Researcher: The target is a toxin from Rhizobiaceae, possibly a single domain of it. Its site combines helical surface with neighbouring strands and loops, and the binder is an antibody Fv.

Target sequence: MKTLIFAPKATADIDHIYDYTDETWGYNQAEEYTFGIRDFCRALSLGERSGRKIDQIKRGYRALAYGSHFIVYRETPTTISIIRVLHQRMNIGGHL

Starting VH and VL: VH: EVTLKESGPALVKPTQTLTLTCTFSGFSLSAPFVIAGWIRQPPGKALEWLANINNEDKKTYNPSLKNRLTISKDTSKNQVVLTMTNMDPVDTATYYCARSELIPFDVWGQGTMVTVSS VL: DIQMTQSPSSLSASVGDRVTITCLASEDIRSLLAWYQQKPGKAPKLLIQAADENLSGVPSRFSGSGSGTDYTLTISSLQPEDFATYYCQQHKRGPWTFGGGTKVEIK

Predicted structure:
Amino acid sequence: MKTLIFAPKATADIDHIYDYTDETWGYNQAEEYTFGIRDFCRALSLGERSGRKIDQIKRGYRALAYGSHFIVYRETPTTISIIRVLHQRMNIGGHL
Amino acid sequence: EVTLKESGPALVKPTQTLTLTCTFSGFSLSAPFVIAGWIRQPPGKALEWLANINNEDKKTYNPSLKNRLTISKDTSKNQVVLTMTNMDPVDTATYYCARSELIPFDVWGQGTMVTVSS
Amino acid sequence: DIQMTQSPSSLSASVGDRVTITCLASEDIRSLLAWYQQKPGKAPKLLIQAADENLSGVPSRFSGSGSGTDYTLTISSLQPEDFATYYCQQHKRGPWTFGGGTKVEIK
Repeated sequence: MKTLIFAPKATADIDHIYDYTDETWGYNQAEEYTFGIRDFCRALSLGERSGRKIDQIKRGYRALAYGSHFIVYRETPTTISIIRVLHQRMNIGGHL
Repeated sequence: EVTLKESGPALVKPTQTLTLTCTFSGFSLSAPFVIAGWIRQPPGKALEWLANINNEDKKTYNPSLKNRLTISKDTSKNQVVLTMTNMDPVDTATYYCARSELIPFDVWGQGTMVTVSS
Repeated sequence: DIQMTQSPSSLSASVGDRVTITCLASEDIRSLLAWYQQKPGKAPKLLIQAADENLSGVPSRFSGSGSGTDYTLTISSLQPEDFATYYCQQHKRGPWTFGGGTKVEIK
């Protein structure tokens, strides 16, 4: 099991998604969607899921899809570092 | 590919009711977190939001127009319908439909010009 | 309603110029702000969401910034194809209000 670390921008991304969802869909939908994002991040740290390499965008980065978003992260032997959580329509490289 | 197309009359008379239909291709109105919206633009003027409907049939309206607007959807036809009552020449505009899916309006129709005159 | 005040209403600039457009919200919108580009006779095109996140296919010369009530769209080096009207929109809560637009004209 690896240590799960959220970069400040990743935390802000998740907060933004929560606010977006809460304002339009309400508390239950916002909680369910953002909990799902965090649960997939936990699954990465447990080795239960793995994202695809995106070295063509930035060397050493991986992406795992959840719903309409990509969880963009780095992995070491001991850590999973969540760098961003970006909508799939975004220019990922421009925001790493 | 996701596309949207507005249809309806190009000309209506004052006091008539306008009915516009937006047909969606390449995605489902029943998908999670989908919003369909209507926006209008009078010639040479700014965009004005009119109404939204989400995948759970929650509807929101521009408060200045809410007693004149009705938005509905037919998920079997993948269509969203806007009805606007008591049309007036000031309502002459291009009417757009648009889609949001956990992102602001990222897909728009071409728009349809509606002229209100005698 | 959340009011969106966009300035300037129009500007003229040369190819290669840096262009800045501002959008002020009447209350904190927590970065739930979009920027759209609209060319004559065309539908608006979403450029930026979340104040500073470019959509795929949007050139890097477009950038957004700001937080709270104050937001800015910058075009770092204006190109001929950037002649358009630009709109901000808040989507924090209904009504989803648009700014008044900024028409960018090439000198």

How should I read the comparisons?

Modeller: Every structure and outcome here is a computed prediction, not a laboratory measurement. Each trial is made from, and compared with, the best design so far, the current lead. Numbering runs sequentially along each chain rather than by an antibody scheme. Binder residues carry VH or VL, and the others belong to the target.

Researcher: Trial 1 is VH I103P, in CDR-H3. The isoleucine rests against target H87, R89 and M90, and its backbone hydrogen-bonds to Y20. What happens?

Modeller: Predicted binding is much weaker, so the starting design remains the current lead. The variant has no reliably modelled placement on the target. Proline lacks an amide hydrogen and restricts the backbone, so it may disrupt both the hydrogen bond and the loop's fit.

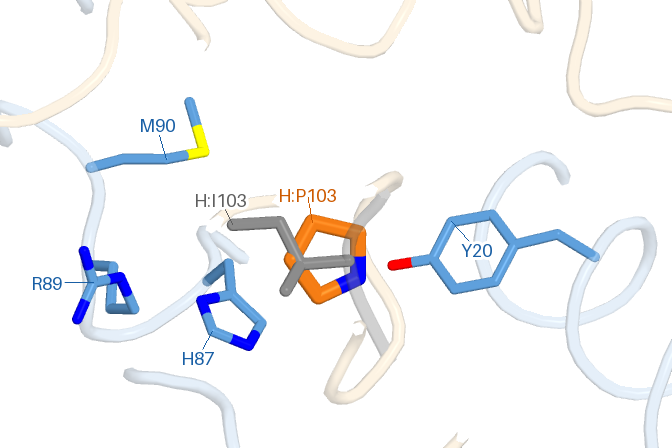
VH I103P is shown with the old side chain in gray, the new one in orange, and target Y20, H87, R89 and M90 in blue. Throughout, dashed lines are the polar contacts of just the one model drawn; the discussion ignores those that don't recur across predictions.

Researcher: Trial 2 is VH P32K, at a CDR-H1 proline with no consistent target contact. How does lysine compare?

Modeller: The edit is predicted to boost binding and is carried forward. The lysine forms a salt bridge with target E32, while VH F33 loses contact with Q29. Pairing opposite charges may help, as may freeing the loop from proline's constraint.

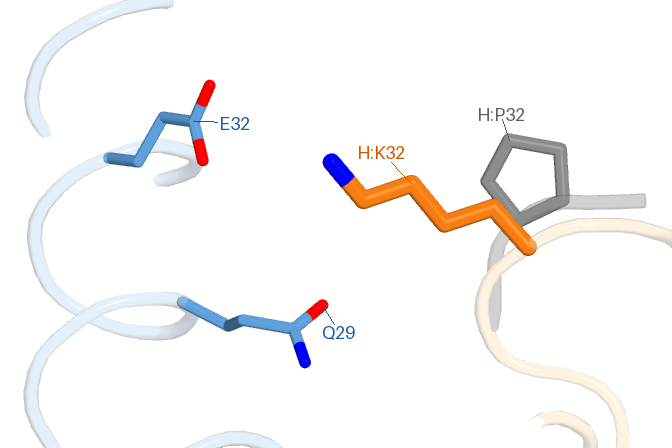
VH P32K is shown with target Q29 and E32.

Researcher: Trial 3 combines VH F33G and VL N54L. The CDR-H1 phenylalanine lies against target T21, W25 and Y33. The CDR-L2 asparagine touches H95 and makes backbone hydrogen bonds to N91 and H95.

Modeller: This variant is expected to be a much weaker binder, and neither edit stays. VH G33 only grazes W25, while VL L54 keeps the backbone bonds. New contacts elsewhere with Y20, E23 and T24 do not compensate. Losing a ring nestled among target aromatics is the likely cause, though this pair cannot establish that.

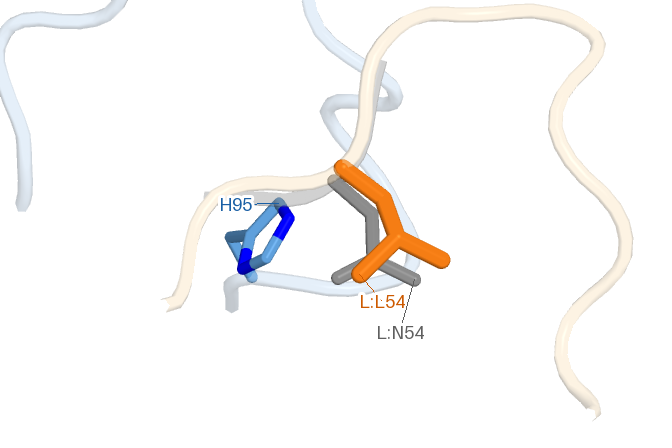
VL N54L is shown beside target H95.

Researcher: In trial 4, VL H91Y replaces a CDR-L3 histidine that sits against target Y20. What does tyrosine do?

Modeller: Predicted binding is stronger, making this the current lead. The tyrosine still meets Y20, and VH N54 gains a hydrogen bond to the backbone of T24. The larger ring may fit Y20 better and help settle the neighbouring loops.

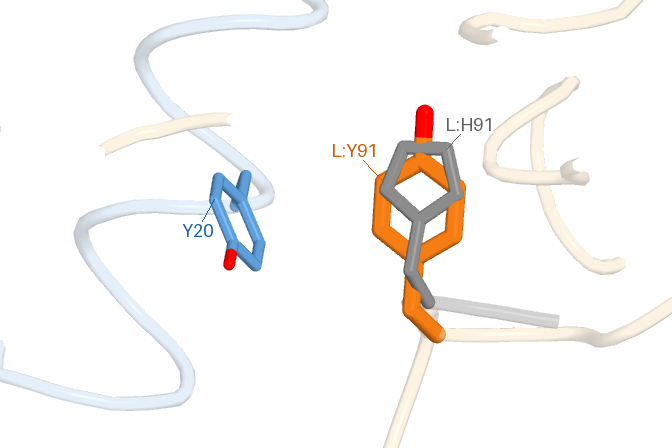
VL H91Y appears with target Y20.

Researcher: Trial 5 pairs VH I35L with VL L32Y. The CDR-H1 isoleucine touches target T24 and W25, and the CDR-L1 leucine touches H16 and D19.

Modeller: Together they are predicted to diminish binding sharply, so the current lead stands. Both positions keep their partners, and VL Y32 adds a hydrogen bond to D19. The VH K32 salt bridge, absent from the current lead, reappears. However, VL R30 loses its backbone bond to H16, VL N54 its packing against H95, and VL R93 its contact with E23. The bulky tyrosine might displace VL, but the edits are not separated here.

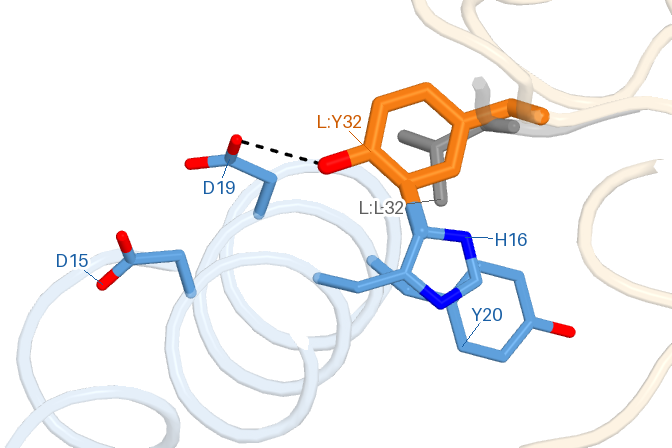
VL L32Y is shown among target D15, H16, D19 and Y20.

Researcher: Trial 6 is VL G94F, where the CDR-L3 glycine's backbone hydrogen-bonds to target E23. What comes of adding a ring?

Modeller: Predicted binding is about the same, and the current lead keeps glycine. Phenylalanine preserves the bond and leans against E23, while VH F33 loses contact with T21. There seems to be room for the ring, without a clear net benefit.

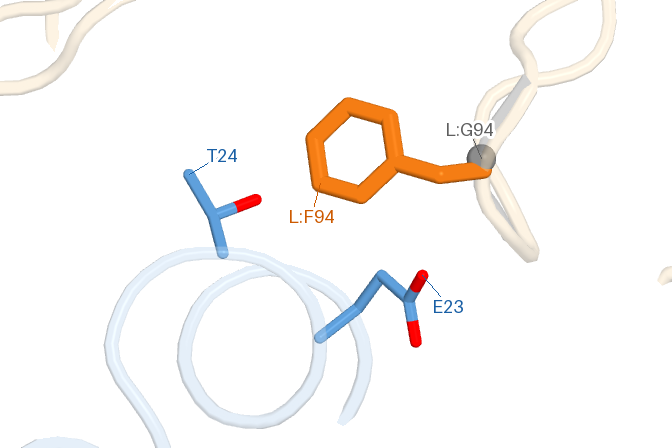
VL G94F appears with target E23 and T24.

Researcher: Trial 7 makes VL S31M and VL Y91W. The CDR-L1 serine contacts target H16, and the tyrosine contacts Y20. How does that fare?

Modeller: The pair is expected to give a far weaker binder and is dropped. Both new residues keep those contacts and the VH K32 salt bridge returns. In CDR-H2, though, VH N54 and VH K58 lose hydrogen bonds to the target backbone, and VH E56 loses contact with W25. Extra bulk at either position could shift how the Fv sits.

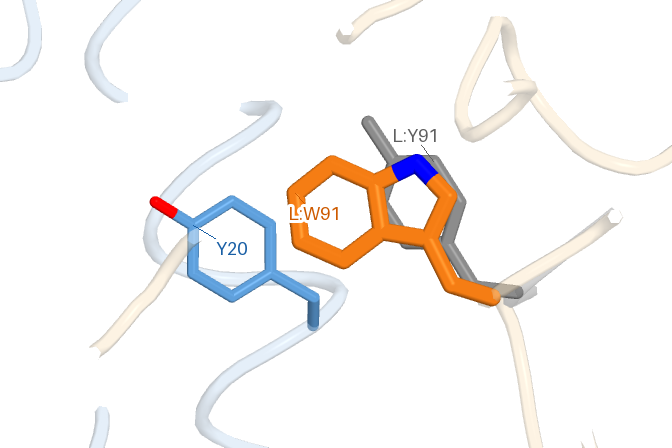
VL Y91W is shown beside target Y20.

Researcher: Trial 8 takes VL N54L alone. Again, the asparagine touches target H95 and bonds through its backbone to N91 and H95.

Modeller: Predicted binding is essentially unchanged, so the asparagine stays. Leucine retains all those contacts, and the VH K32 salt bridge appears again. Bonds made by the backbone probably explain the tolerance. This also points to VH F33G as the damaging edit in trial 3, although the background differs.

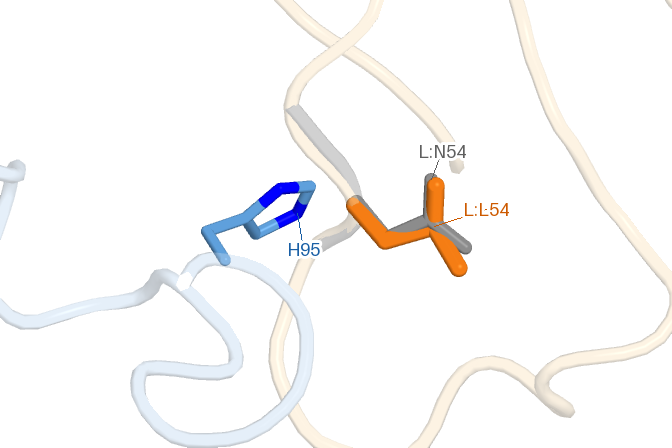
VL N54L appears with target H95.

Researcher: What about trial 9, VL S31Y, at the serine lying against target H16?

Modeller: It is predicted to diminish binding greatly and is not kept. Tyrosine still touches H16 and the VH K32 salt bridge forms, but the hydrogen bonds from VL R30 to H16, VH N54 to T24 and VH K58 to E23 disappear. Both variants that enlarge this serine fare badly, suggesting limited room, though only this one isolates the position.

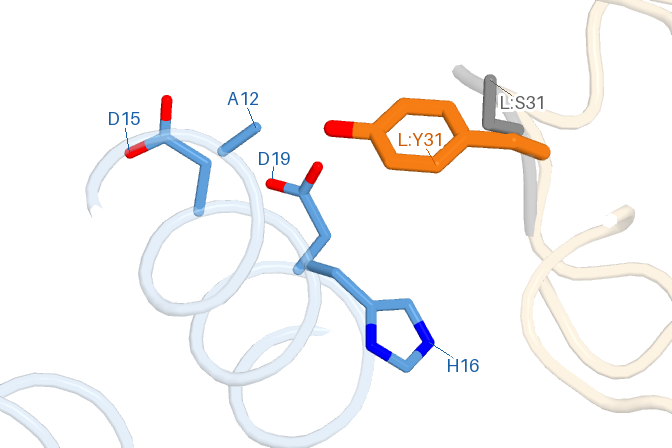
VL S31Y is shown among target A12, D15, H16 and D19.

Researcher: Trial 10 is VL L55M. This CDR-L2 leucine rests on target M90.

Modeller: Predicted binding is far weaker, so leucine remains. Methionine contacts R89 instead, and VH I103 loses its packing against R89 and M90, although VL E53 now touches M90. Leucine's branched shape probably organizes this patch in a way the flexible methionine cannot, despite similar hydrophobicity.

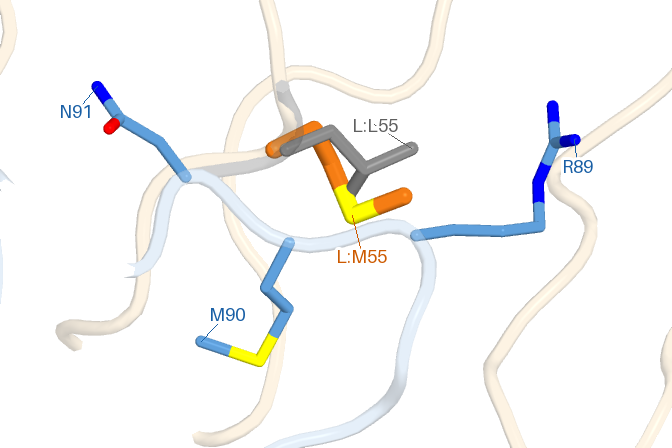
VL L55M appears with target R89, M90 and N91.

Researcher: Trial 11 combines VH I35L and VL G94F. The isoleucine meets target T24 and W25, and the glycine's backbone bonds to E23. What do they do together?

Modeller: This design is expected to be a stronger binder, and both edits enter the current lead. Leucine keeps the same partners, while phenylalanine keeps the bond and adds packing against E23. Since VL G94F alone made little difference, VH I35L appears to supply the gain, at least alongside that ring. Its branching may fit T24 and W25 better, though the contacts do not show why. That also casts more suspicion on VL L32Y in trial 5.

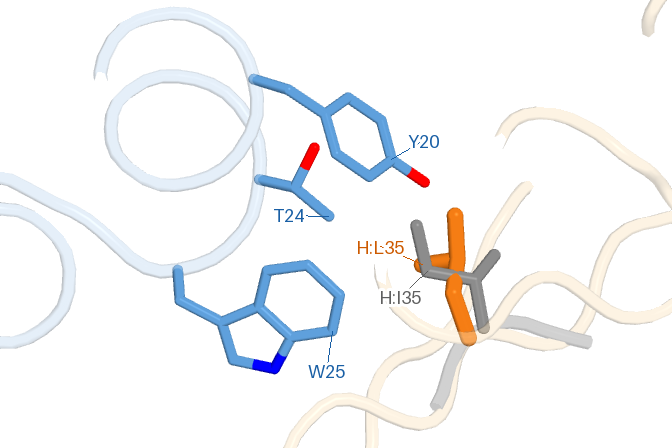
VH I35L is shown with target Y20, T24 and W25.

Researcher: Trial 12 is VL E53Y. The CDR-L2 glutamate forms a salt bridge with target R84 but also sits near the negatively charged D13.

Modeller: The edit is predicted to diminish binding substantially, and glutamate stays. Tyrosine hydrogen-bonds to D13, H16 and R84 and lies against D13, H16, L86 and M90. Yet the R84 salt bridge is gone, as are the bridge from VL D52 to K9 and the packing of VL N54 against H95. The charge pairs seem to matter more than the broader contact.

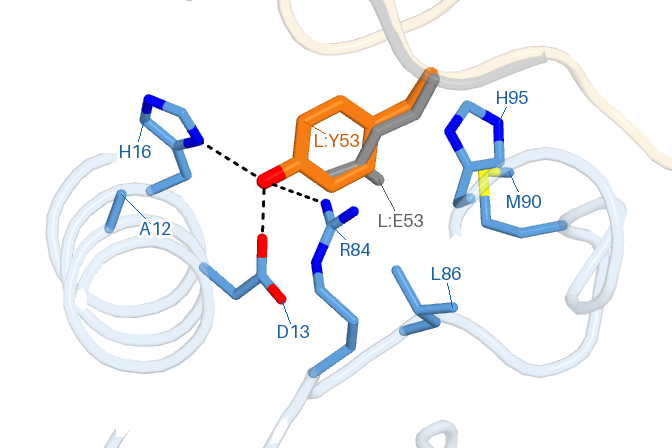
VL E53Y is shown among target A12, D13, H16, R84, L86, M90 and H95.

Researcher: Trial 13 joins VH L35I with VL L32F. In the current lead, the VH leucine touches target T24 and W25, and the VL leucine touches D19.

Modeller: Predicted binding is weaker, so both leucines are retained. Isoleucine keeps the same partners, and phenylalanine reaches H16, D19 and Y20. Reverting the VH position alone would recreate the trial 6 design, which could account for the decline. The phenylalanine's own effect is therefore uncertain.

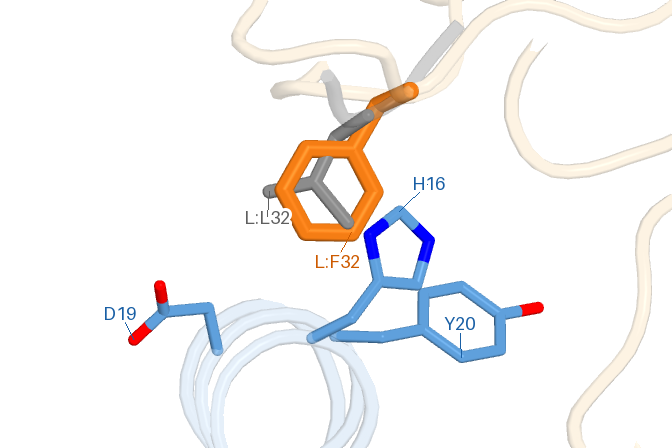
VL L32F appears with target H16, D19 and Y20.

Researcher: Trial 14 is VH V34Y, at a CDR-H1 valine that only brushes target W25. What follows?

Modeller: The variant is expected to be a weaker binder and is set aside. Tyrosine also makes only glancing contact. Meanwhile VH L35 loses contact with W25, and the hydrogen bonds from VH K58 to E23 and VH E101 to S68 vanish. The valine may support the loop shape that positions other residues.

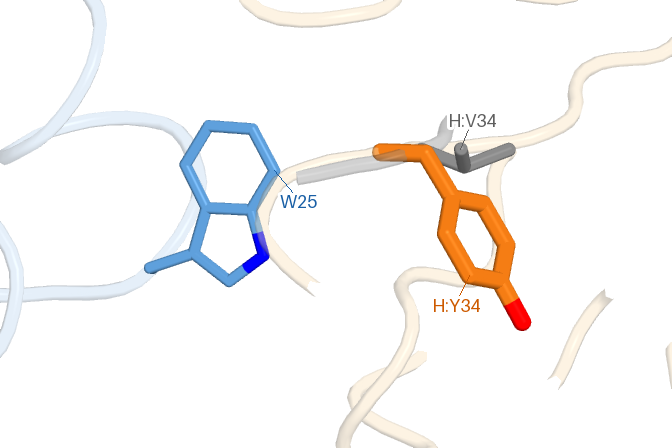
VH V34Y is shown beside target W25.

Researcher: Trial 15 is VL R93N. This CDR-L3 arginine lies against target E23.

Modeller: Predicted binding holds roughly level, leaving the current lead in place. Asparagine scarcely reaches E23, which suggests that the arginine's contact contributes little.

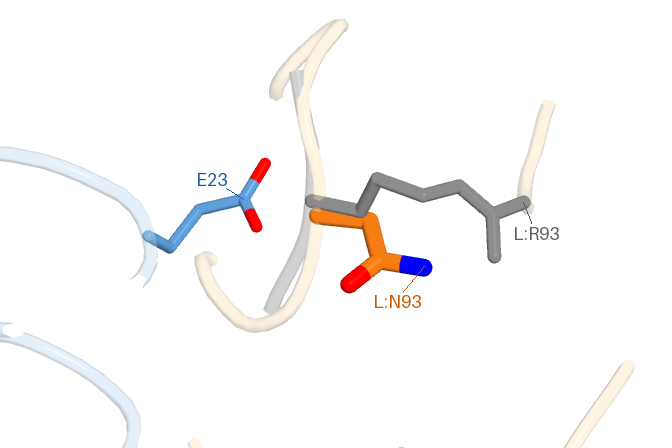
VL R93N appears with target E23.

Researcher: Which design is best overall?

Modeller: The one from trial 11, carrying VH P32K, VH I35L, VL H91Y and VL G94F. It is expected to be a much stronger binder than the start, and its interface is modelled with confidence.

Final VH and VL: VH: EVTLKESGPALVKPTQTLTLTCTFSGFSLSAKFVLAGWIRQPPGKALEWLANINNEDKKTYNPSLKNRLTISKDTSKNQVVLTMTNMDPVDTATYYCARSELIPFDVWGQGTMVTVSS VL: DIQMTQSPSSLSASVGDRVTITCLASEDIRSLLAWYQQKPGKAPKLLIQAADENLSGVPSRFSGSGSGTDYTLTISSLQPEDFATYYCQQYKRFPWTFGGGTKVEIK

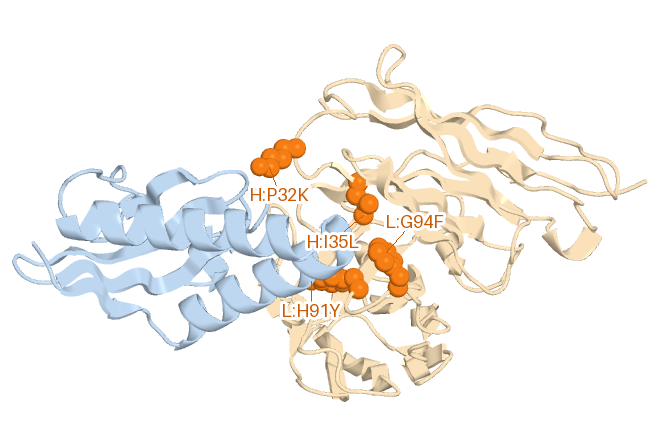
The final complex is shown with the target in pale blue, the binder in pale orange, and the side chains that differ from the start as orange spheres.

Researcher: What does this target want from a binder?

Modeller: The predictions favor well-fitted hydrophobic and aromatic side chains around target Y20, W25 and Y33, supplied by VH F33, VH L35, VH L102, VL Y91 and VL W96. Around H87, R89 and M90, they favor the branched VH I103 and VL L55.

The preferred design also pairs charges: VL D52 with K9, VL E53 with R84, VL R30 with D19, and VH D106 with R89. VH K32 is favored over proline, but its salt bridge comes and goes and is absent from the final model, so the reason is unsettled. VL N54, VL R93 and VL F94 occupy more tolerant positions.

The predictions argue against proline in place of VH I103, stripping the ring from VH F33, methionine for VL L55, and tyrosine for VL S31, VL E53 or VH V34. Across this site, they favor side chains that preserve the surrounding hydrogen bonds and salt bridges over those that simply touch more of the target.